# Mutating a nanobody against a Litoreibacter DUF995 protein

A phenylalanine stands out among the lysines and glycines at one site on this target, a DUF995 domain-containing protein from Litoreibacter. The binder is a 120-residue nanobody. Its structures and binding effects, however plausible, are computed rather than measured.

Target sequence: MRVFVASLIAMSVLATGASADGFKRIMTEAEYLSIVAGKNYCNETGCWKARKNGRMTGKFGKAKFKAKWKWHKGFGCRSGTLGGKKVPDDCQLFEVSGKKLRVTRNQGRGKQVVYSHN

Starting nanobody: QVQLQESGGGLVQPGGSLRLSCAASGSIADFIEIGWYRQAPGKQREQVATITRNGRLYYADSVKGRFTISRDNAKNTVYLQMNSLKPEDTAVYYCNALGLDKSSDPSHSWGQGTQVTVSS

Predicted complex (target, then binder):
Amino acid sequence: MRVFVASLIAMSVLATGASADGFKRIMTEAEYLSIVAGKNYCNETGCWKARKNGRMTGKFGKAKFKAKWKWHKGFGCRSGTLGGKKVPDDCQLFEVSGKKLRVTRNQGRGKQVVYSHN
Amino acid sequence: QVQLQESGGGLVQPGGSLRLSCAASGSIADFIEIGWYRQAPGKQREQVATITRNGRLYYADSVKGRFTISRDNAKNTVYLQMNSLKPEDTAVYYCNALGLDKSSDPSHSWGQGTQVTVSS
Repeated sequence: MRVFVASLIAMSVLATGASADGFKRIMTEAEYLSIVAGKNYCNETGCWKARKNGRMTGKFGKAKFKAKWKWHKGFGCRSGTLGGKKVPDDCQLFEVSGKKLRVTRNQGRGKQVVYSHN
Repeated sequence: QVQLQESGGGLVQPGGSLRLSCAASGSIADFIEIGWYRQAPGKQREQVATITRNGRLYYADSVKGRFTISRDNAKNTVYLQMNSLKPEDTAVYYCNALGLDKSSDPSHSWGQGTQVTVSS
């Protein structure tokens, strides 16, 4: 009587959609609200904050950033102005690792920018 | 992709004046803000004076009342008039513009810098 035990070892290799750098994608509006909303995210050019009511505020240099955000099909979409000048609308892929937030423009196909909060 | 070129630096005695110019390769009306930073030996680069697209002004406390930023949109040039210069104003002065890069992210462009030396 021969018993073939198919090893489940191969399924552990297929489990990783996670990035090697420890970033995990934010998939839902509820996750975005829990993880991102209310925190002041900064890089070398400035800071921004998304609020639970769908507003965004920030400052880059001395210029005020004002925008609105909505969650759409796994992306955070924003429209607004920087220093009174319209910033092109964009739907962005969000990933989190601790205090770091990686934002990828153009539904994950564009430039990546990393921010940190305190 | 914008190029910024500073000029007007030099050696001046305490109490003297200099006028710095920054010529831009593109329209300065299109920047979010443009202005001047400086870096003295052994110190961090600091913002000195900035004018935003809507005309709002910023001055560092150490230069208020002595320095005046202005712009000429027709010449794509930003100026820094520096009066009542002190030895502590000695630094490399950099023009800086904040704009959107081709990915529409906020991005700084820097000039090469011009030396200002205030020495008795």

Numbering runs sequentially along each chain, without an antibody scheme. Every mutation is made in the nanobody, on the best design so far.

## L98V

Would dropping L98V mean missing a better binder? No, predicted binding declines sharply. L98 in CDR3 rests against the target's phenylalanine, F60, and with valine no reliable complex emerges. The shorter side chain may fail to reach the ring.

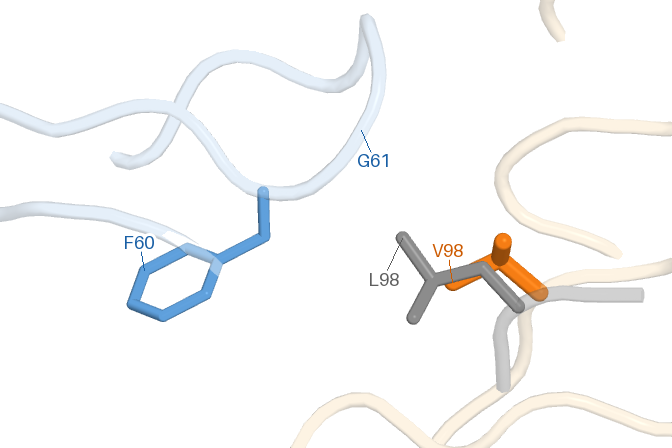
L98V near target F60 and G61, with the old side chain gray, the new one orange and target residues blue. Each close-up shows one of several predicted models, with close polar atoms joined by dashes; the discussion ignores those that don't recur across predictions.

## D105K

Does D105K improve the fit to the target? No, modelled binding is much worse. D105 in CDR3 forms salt bridges with target R105 and K111, while the lysine variant finds no dependable placement. Reversing the charge probably turns attraction into repulsion.

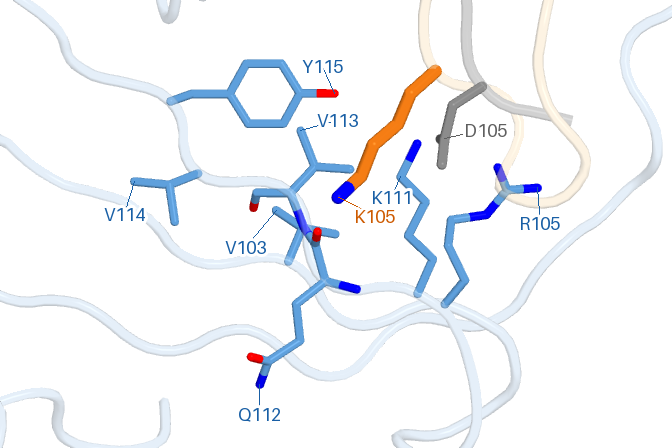
D105K laid onto the earlier design's pose, near target R105, K111, V113 and Y115.

## D101S

Is D101S expected to raise or lower binding? Lower it, by a lot. D101 in CDR3 also pairs with target K111. Neutral serine cannot make that salt bridge, which may be why the binding mode becomes uncertain.

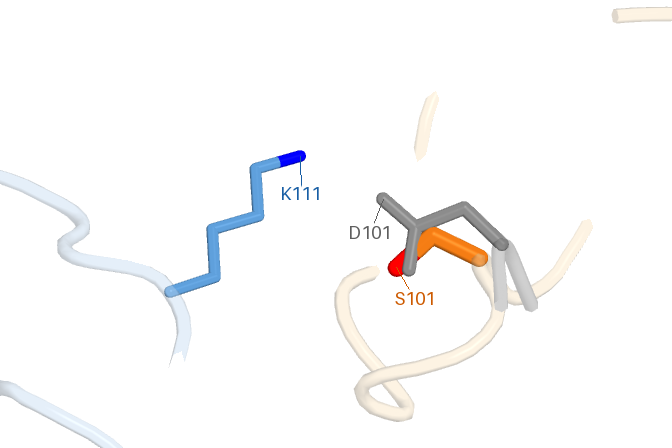
D101S beside target K111.

## T52V

What is the net effect of T52V? A predicted gain in binding, so it is carried forward. T52 in CDR2 only grazes target K62, whereas valine packs against K62 and A63. Replacing a hydroxyl with a methyl seems to suit this spot.

Nearby, the nanobody's N54 gains a backbone hydrogen bond with target G83, although D30 loses its bond to target K85.

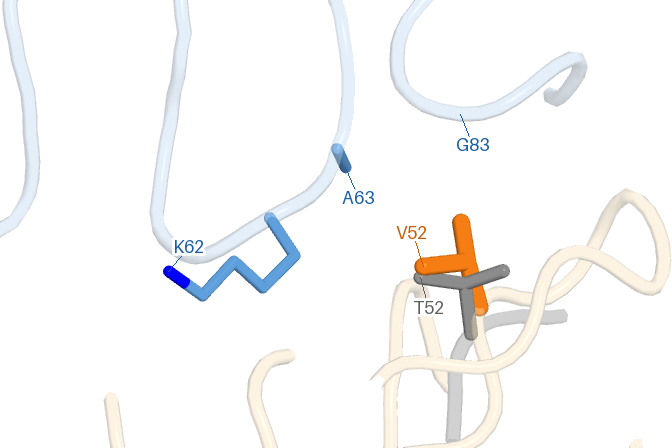
T52V among target K62, A63 and G83.

## R53Y

Would leaving out R53Y mean missing a better binder? Yes, predicted binding improves, and it joins T52V. R53 in CDR2 lies against target K85, bringing two positive charges together. Tyrosine keeps that contact and adds target G84. Relief from repulsion and a flat ring against the loop plausibly both help.

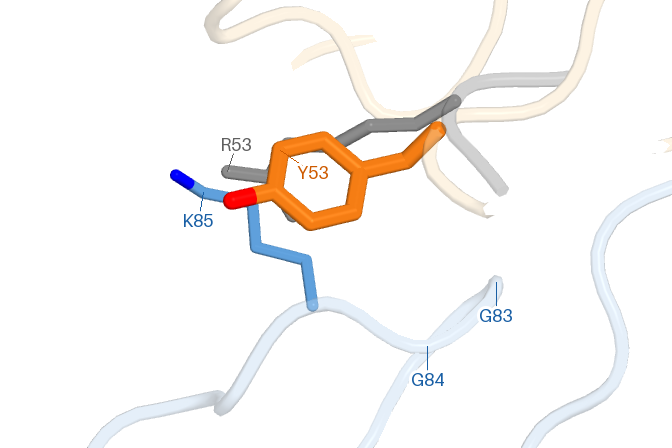
R53Y beside target G83, G84 and K85.

## Y53L

Does Y53L make the surfaces more complementary? No, computed binding falls steeply. Leucine keeps tyrosine's contact with target K85 but loses G84, and neighbouring V52 loses target A63 and G83. Being uncharged is apparently not enough here.

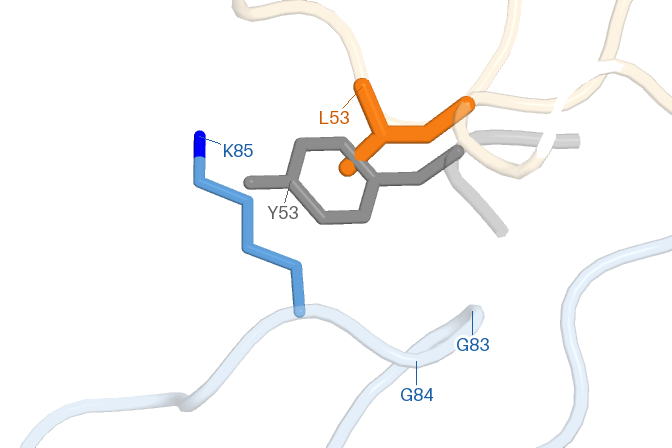
Y53L beside target G83, G84 and K85.

## H108R

Should H108R raise or lower predicted binding? Lower it considerably. H108 in CDR3 hardly meets target T45, while arginine packs against E44 and T45 and hydrogen-bonds to the E44 backbone. However, the nanobody's I32 loses target K85, and its E33 loses a bond to target A63. The new contacts may come at the expense of the overall fit.

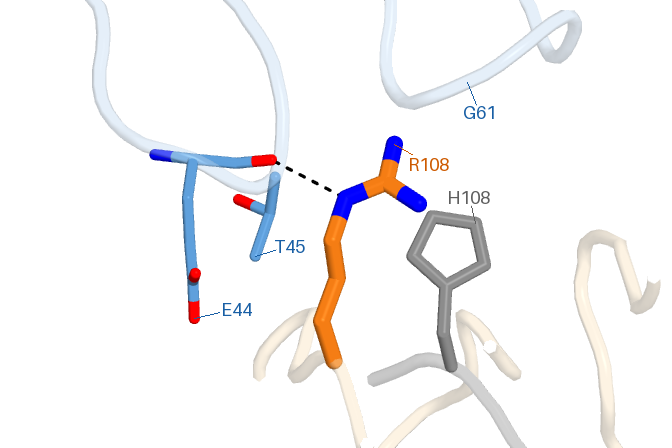
H108R near target E44, T45 and G61.

## L98Y

What does L98Y do on balance? It brings a large predicted loss. Leucine's packing against target F60 gives way to an unresolved binding mode. Since both valine and tyrosine fare badly, the position seems to need leucine's size and shape.

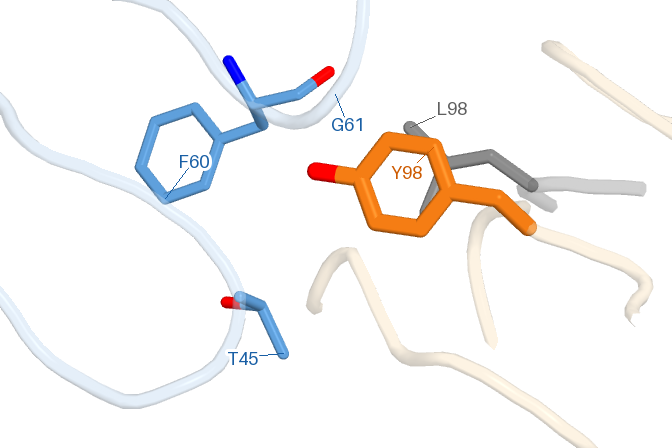
L98Y near target T45, F60 and G61.

## V52R

Would skipping V52R mean overlooking a better binder? No, expected binding drops heavily. Arginine hydrogen-bonds to the backbone of target K62 and still touches G83, but gives up valine's packing against K62 and A63. The nanobody's N54 also loses its backbone bond to target G83. A long, charged side chain probably disturbs this compact arrangement.

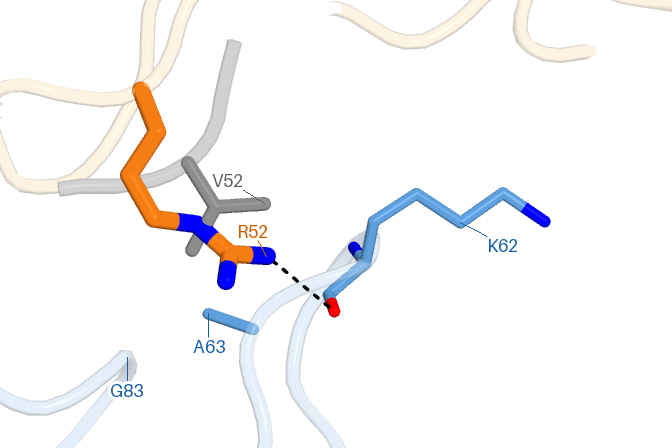
V52R among target K62, A63 and G83.

## R56V

Does R56V improve the match at the interface? No, predicted binding is about the same, so arginine stays. R56 in CDR2 can lie near the like-charged target K64, while valine makes no lasting contact. Any repulsion there appears to cost little.

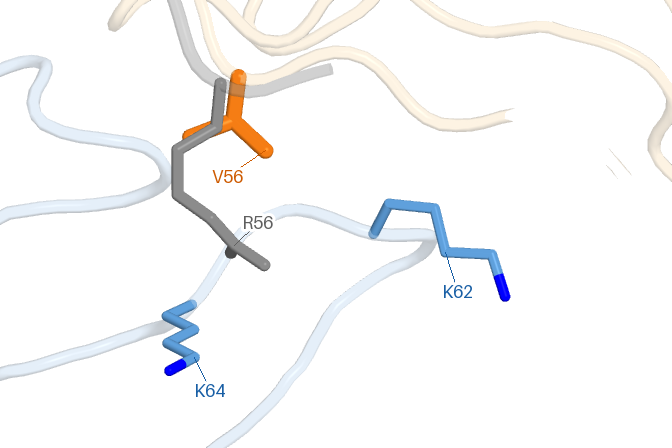
R56V near target K62 and K64.

## S103P

Would S103P be expected to strengthen or weaken binding? Weaken it greatly. S103 in CDR3 touches target K111, and with proline the nanobody cannot be placed reliably. Proline restricts the backbone and may distort the stretch carrying D101 and D105.

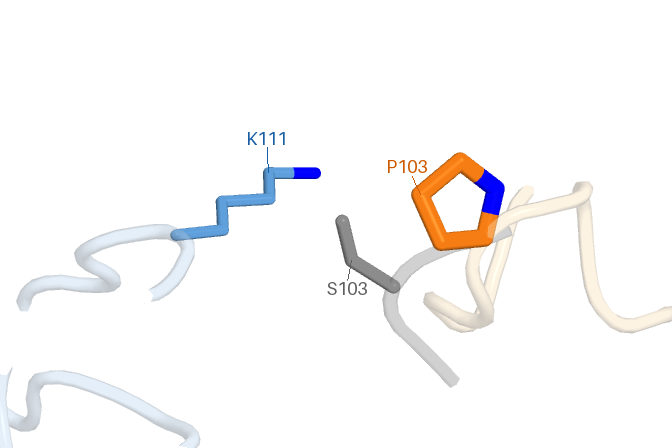
S103P laid onto the earlier design's pose, beside target K111.

## D30F

What is the net result of D30F? A large loss in modelled binding. D30 in CDR1 only brushes target K85, and phenylalanine finds no steady partner. The nanobody's I32 also loses K85, and its E33 loses a bond to target A63. The aspartate may help through charge or loop shape, though its faint contact does not explain so large an effect.

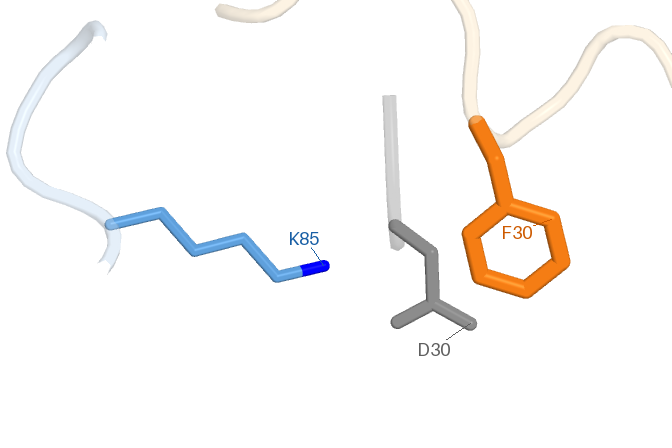
D30F near target K85.

## Y53E

Would setting Y53E aside cost a better binder? No, predicted binding is far weaker. Like tyrosine, glutamate touches target G84 and K85, and it adds G83 and a hydrogen bond to the G84 backbone. Yet no salt bridge appears, and the nanobody's I32, V52 and N54 each lose a contact with this loop. Together with the arginine and leucine results, this suggests that the ring supports its neighbours' fit.

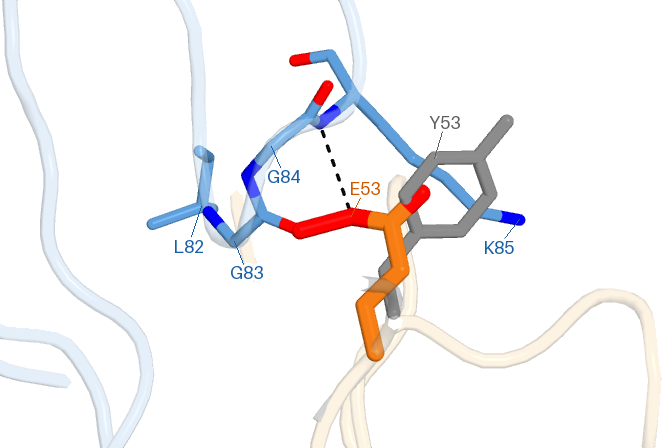
Y53E beside target L82, G83, G84 and K85.

## N54Y

Does N54Y improve complementarity? No, computed binding worsens markedly. N54 in CDR2 nestles against target G83, with a hydrogen bond between their backbones. Tyrosine touches target G84 instead, and that bond disappears. Its bulk may keep the backbones apart.

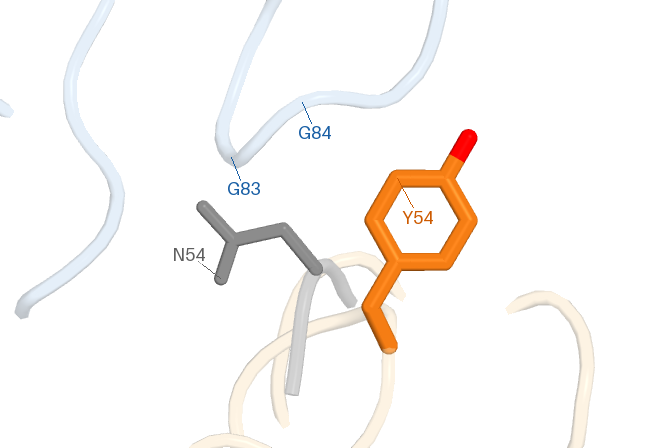
N54Y beside target G83 and G84.

## P106R

Is P106R likely to raise or lower predicted binding? Lower it sharply. P106 in CDR3 packs against target F60 and L82, while the arginine variant yields no trustworthy complex. A flexible, charged side chain probably suits this hydrophobic patch poorly.

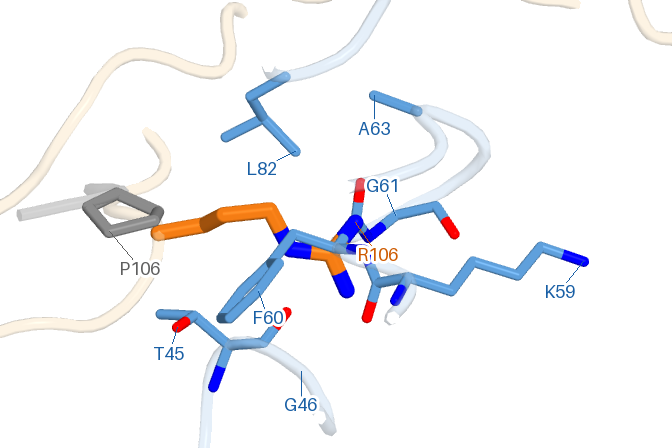
P106R laid onto the earlier design's pose, near target F60, G61 and L82.

## S104G

What is the overall effect of S104G? A gain in predicted binding, so it is kept. S104 in CDR3 packs against target P88, whereas glycine only skims P88 and R78. The contacts do not explain the gain, though a freer backbone might let CDR3 settle more comfortably.

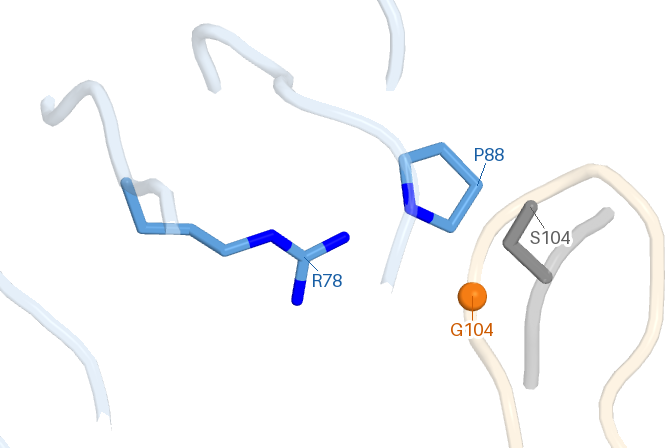
S104G near target R78 and P88.

## The resulting design

The best design overall carries T52V, R53Y and S104G. It is predicted to bind far better than the starting nanobody, with a confidently modelled interface.

Final nanobody: QVQLQESGGGLVQPGGSLRLSCAASGSIADFIEIGWYRQAPGKQREQVATIVYNGRLYYADSVKGRFTISRDNAKNTVYLQMNSLKPEDTAVYYCNALGLDKSGDPSHSWGQGTQVTVSS

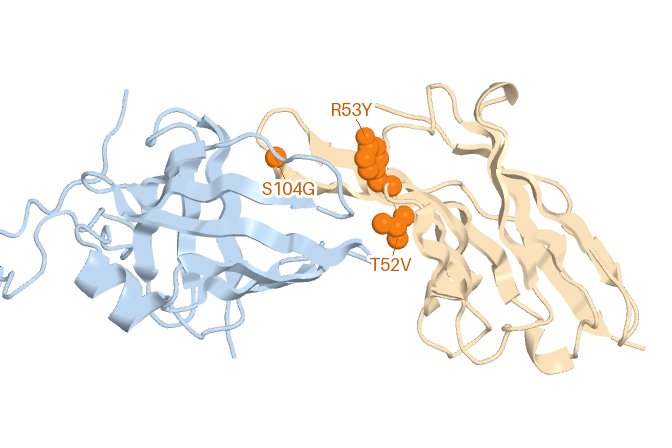
The final complex, with the target pale blue, the nanobody pale orange and the changed side chains as orange spheres.

## What this target wants

In CDR3, the predictions favor the acidic D101 and D105 facing target K111, with D105 also reaching target R105. They favor L98 and P106 against target F60, with P106 also covering target L82. Between the acids, serine is preferred to proline at 103, and glycine to serine at 104.

In CDR2, they favor a small nonpolar valine at 52, a tyrosine ring at 53 against target G84 and K85, and a compact asparagine at 54 beside target G83. Position 56 tolerates either arginine or valine. In CDR1, I32 packs against target L82 and K85, and E33 hydrogen-bonds to the backbone of target K62 and A63, although neither is mutated here.

The predictions argue against removing the CDR3 acids, resizing L98, putting positive charge at 52, 53, 105, 106 or 108, and adding aromatic bulk at 30 or 54. As H108R and Y53E illustrate, a new hydrogen bond can accompany weaker predicted binding when established contacts are lost.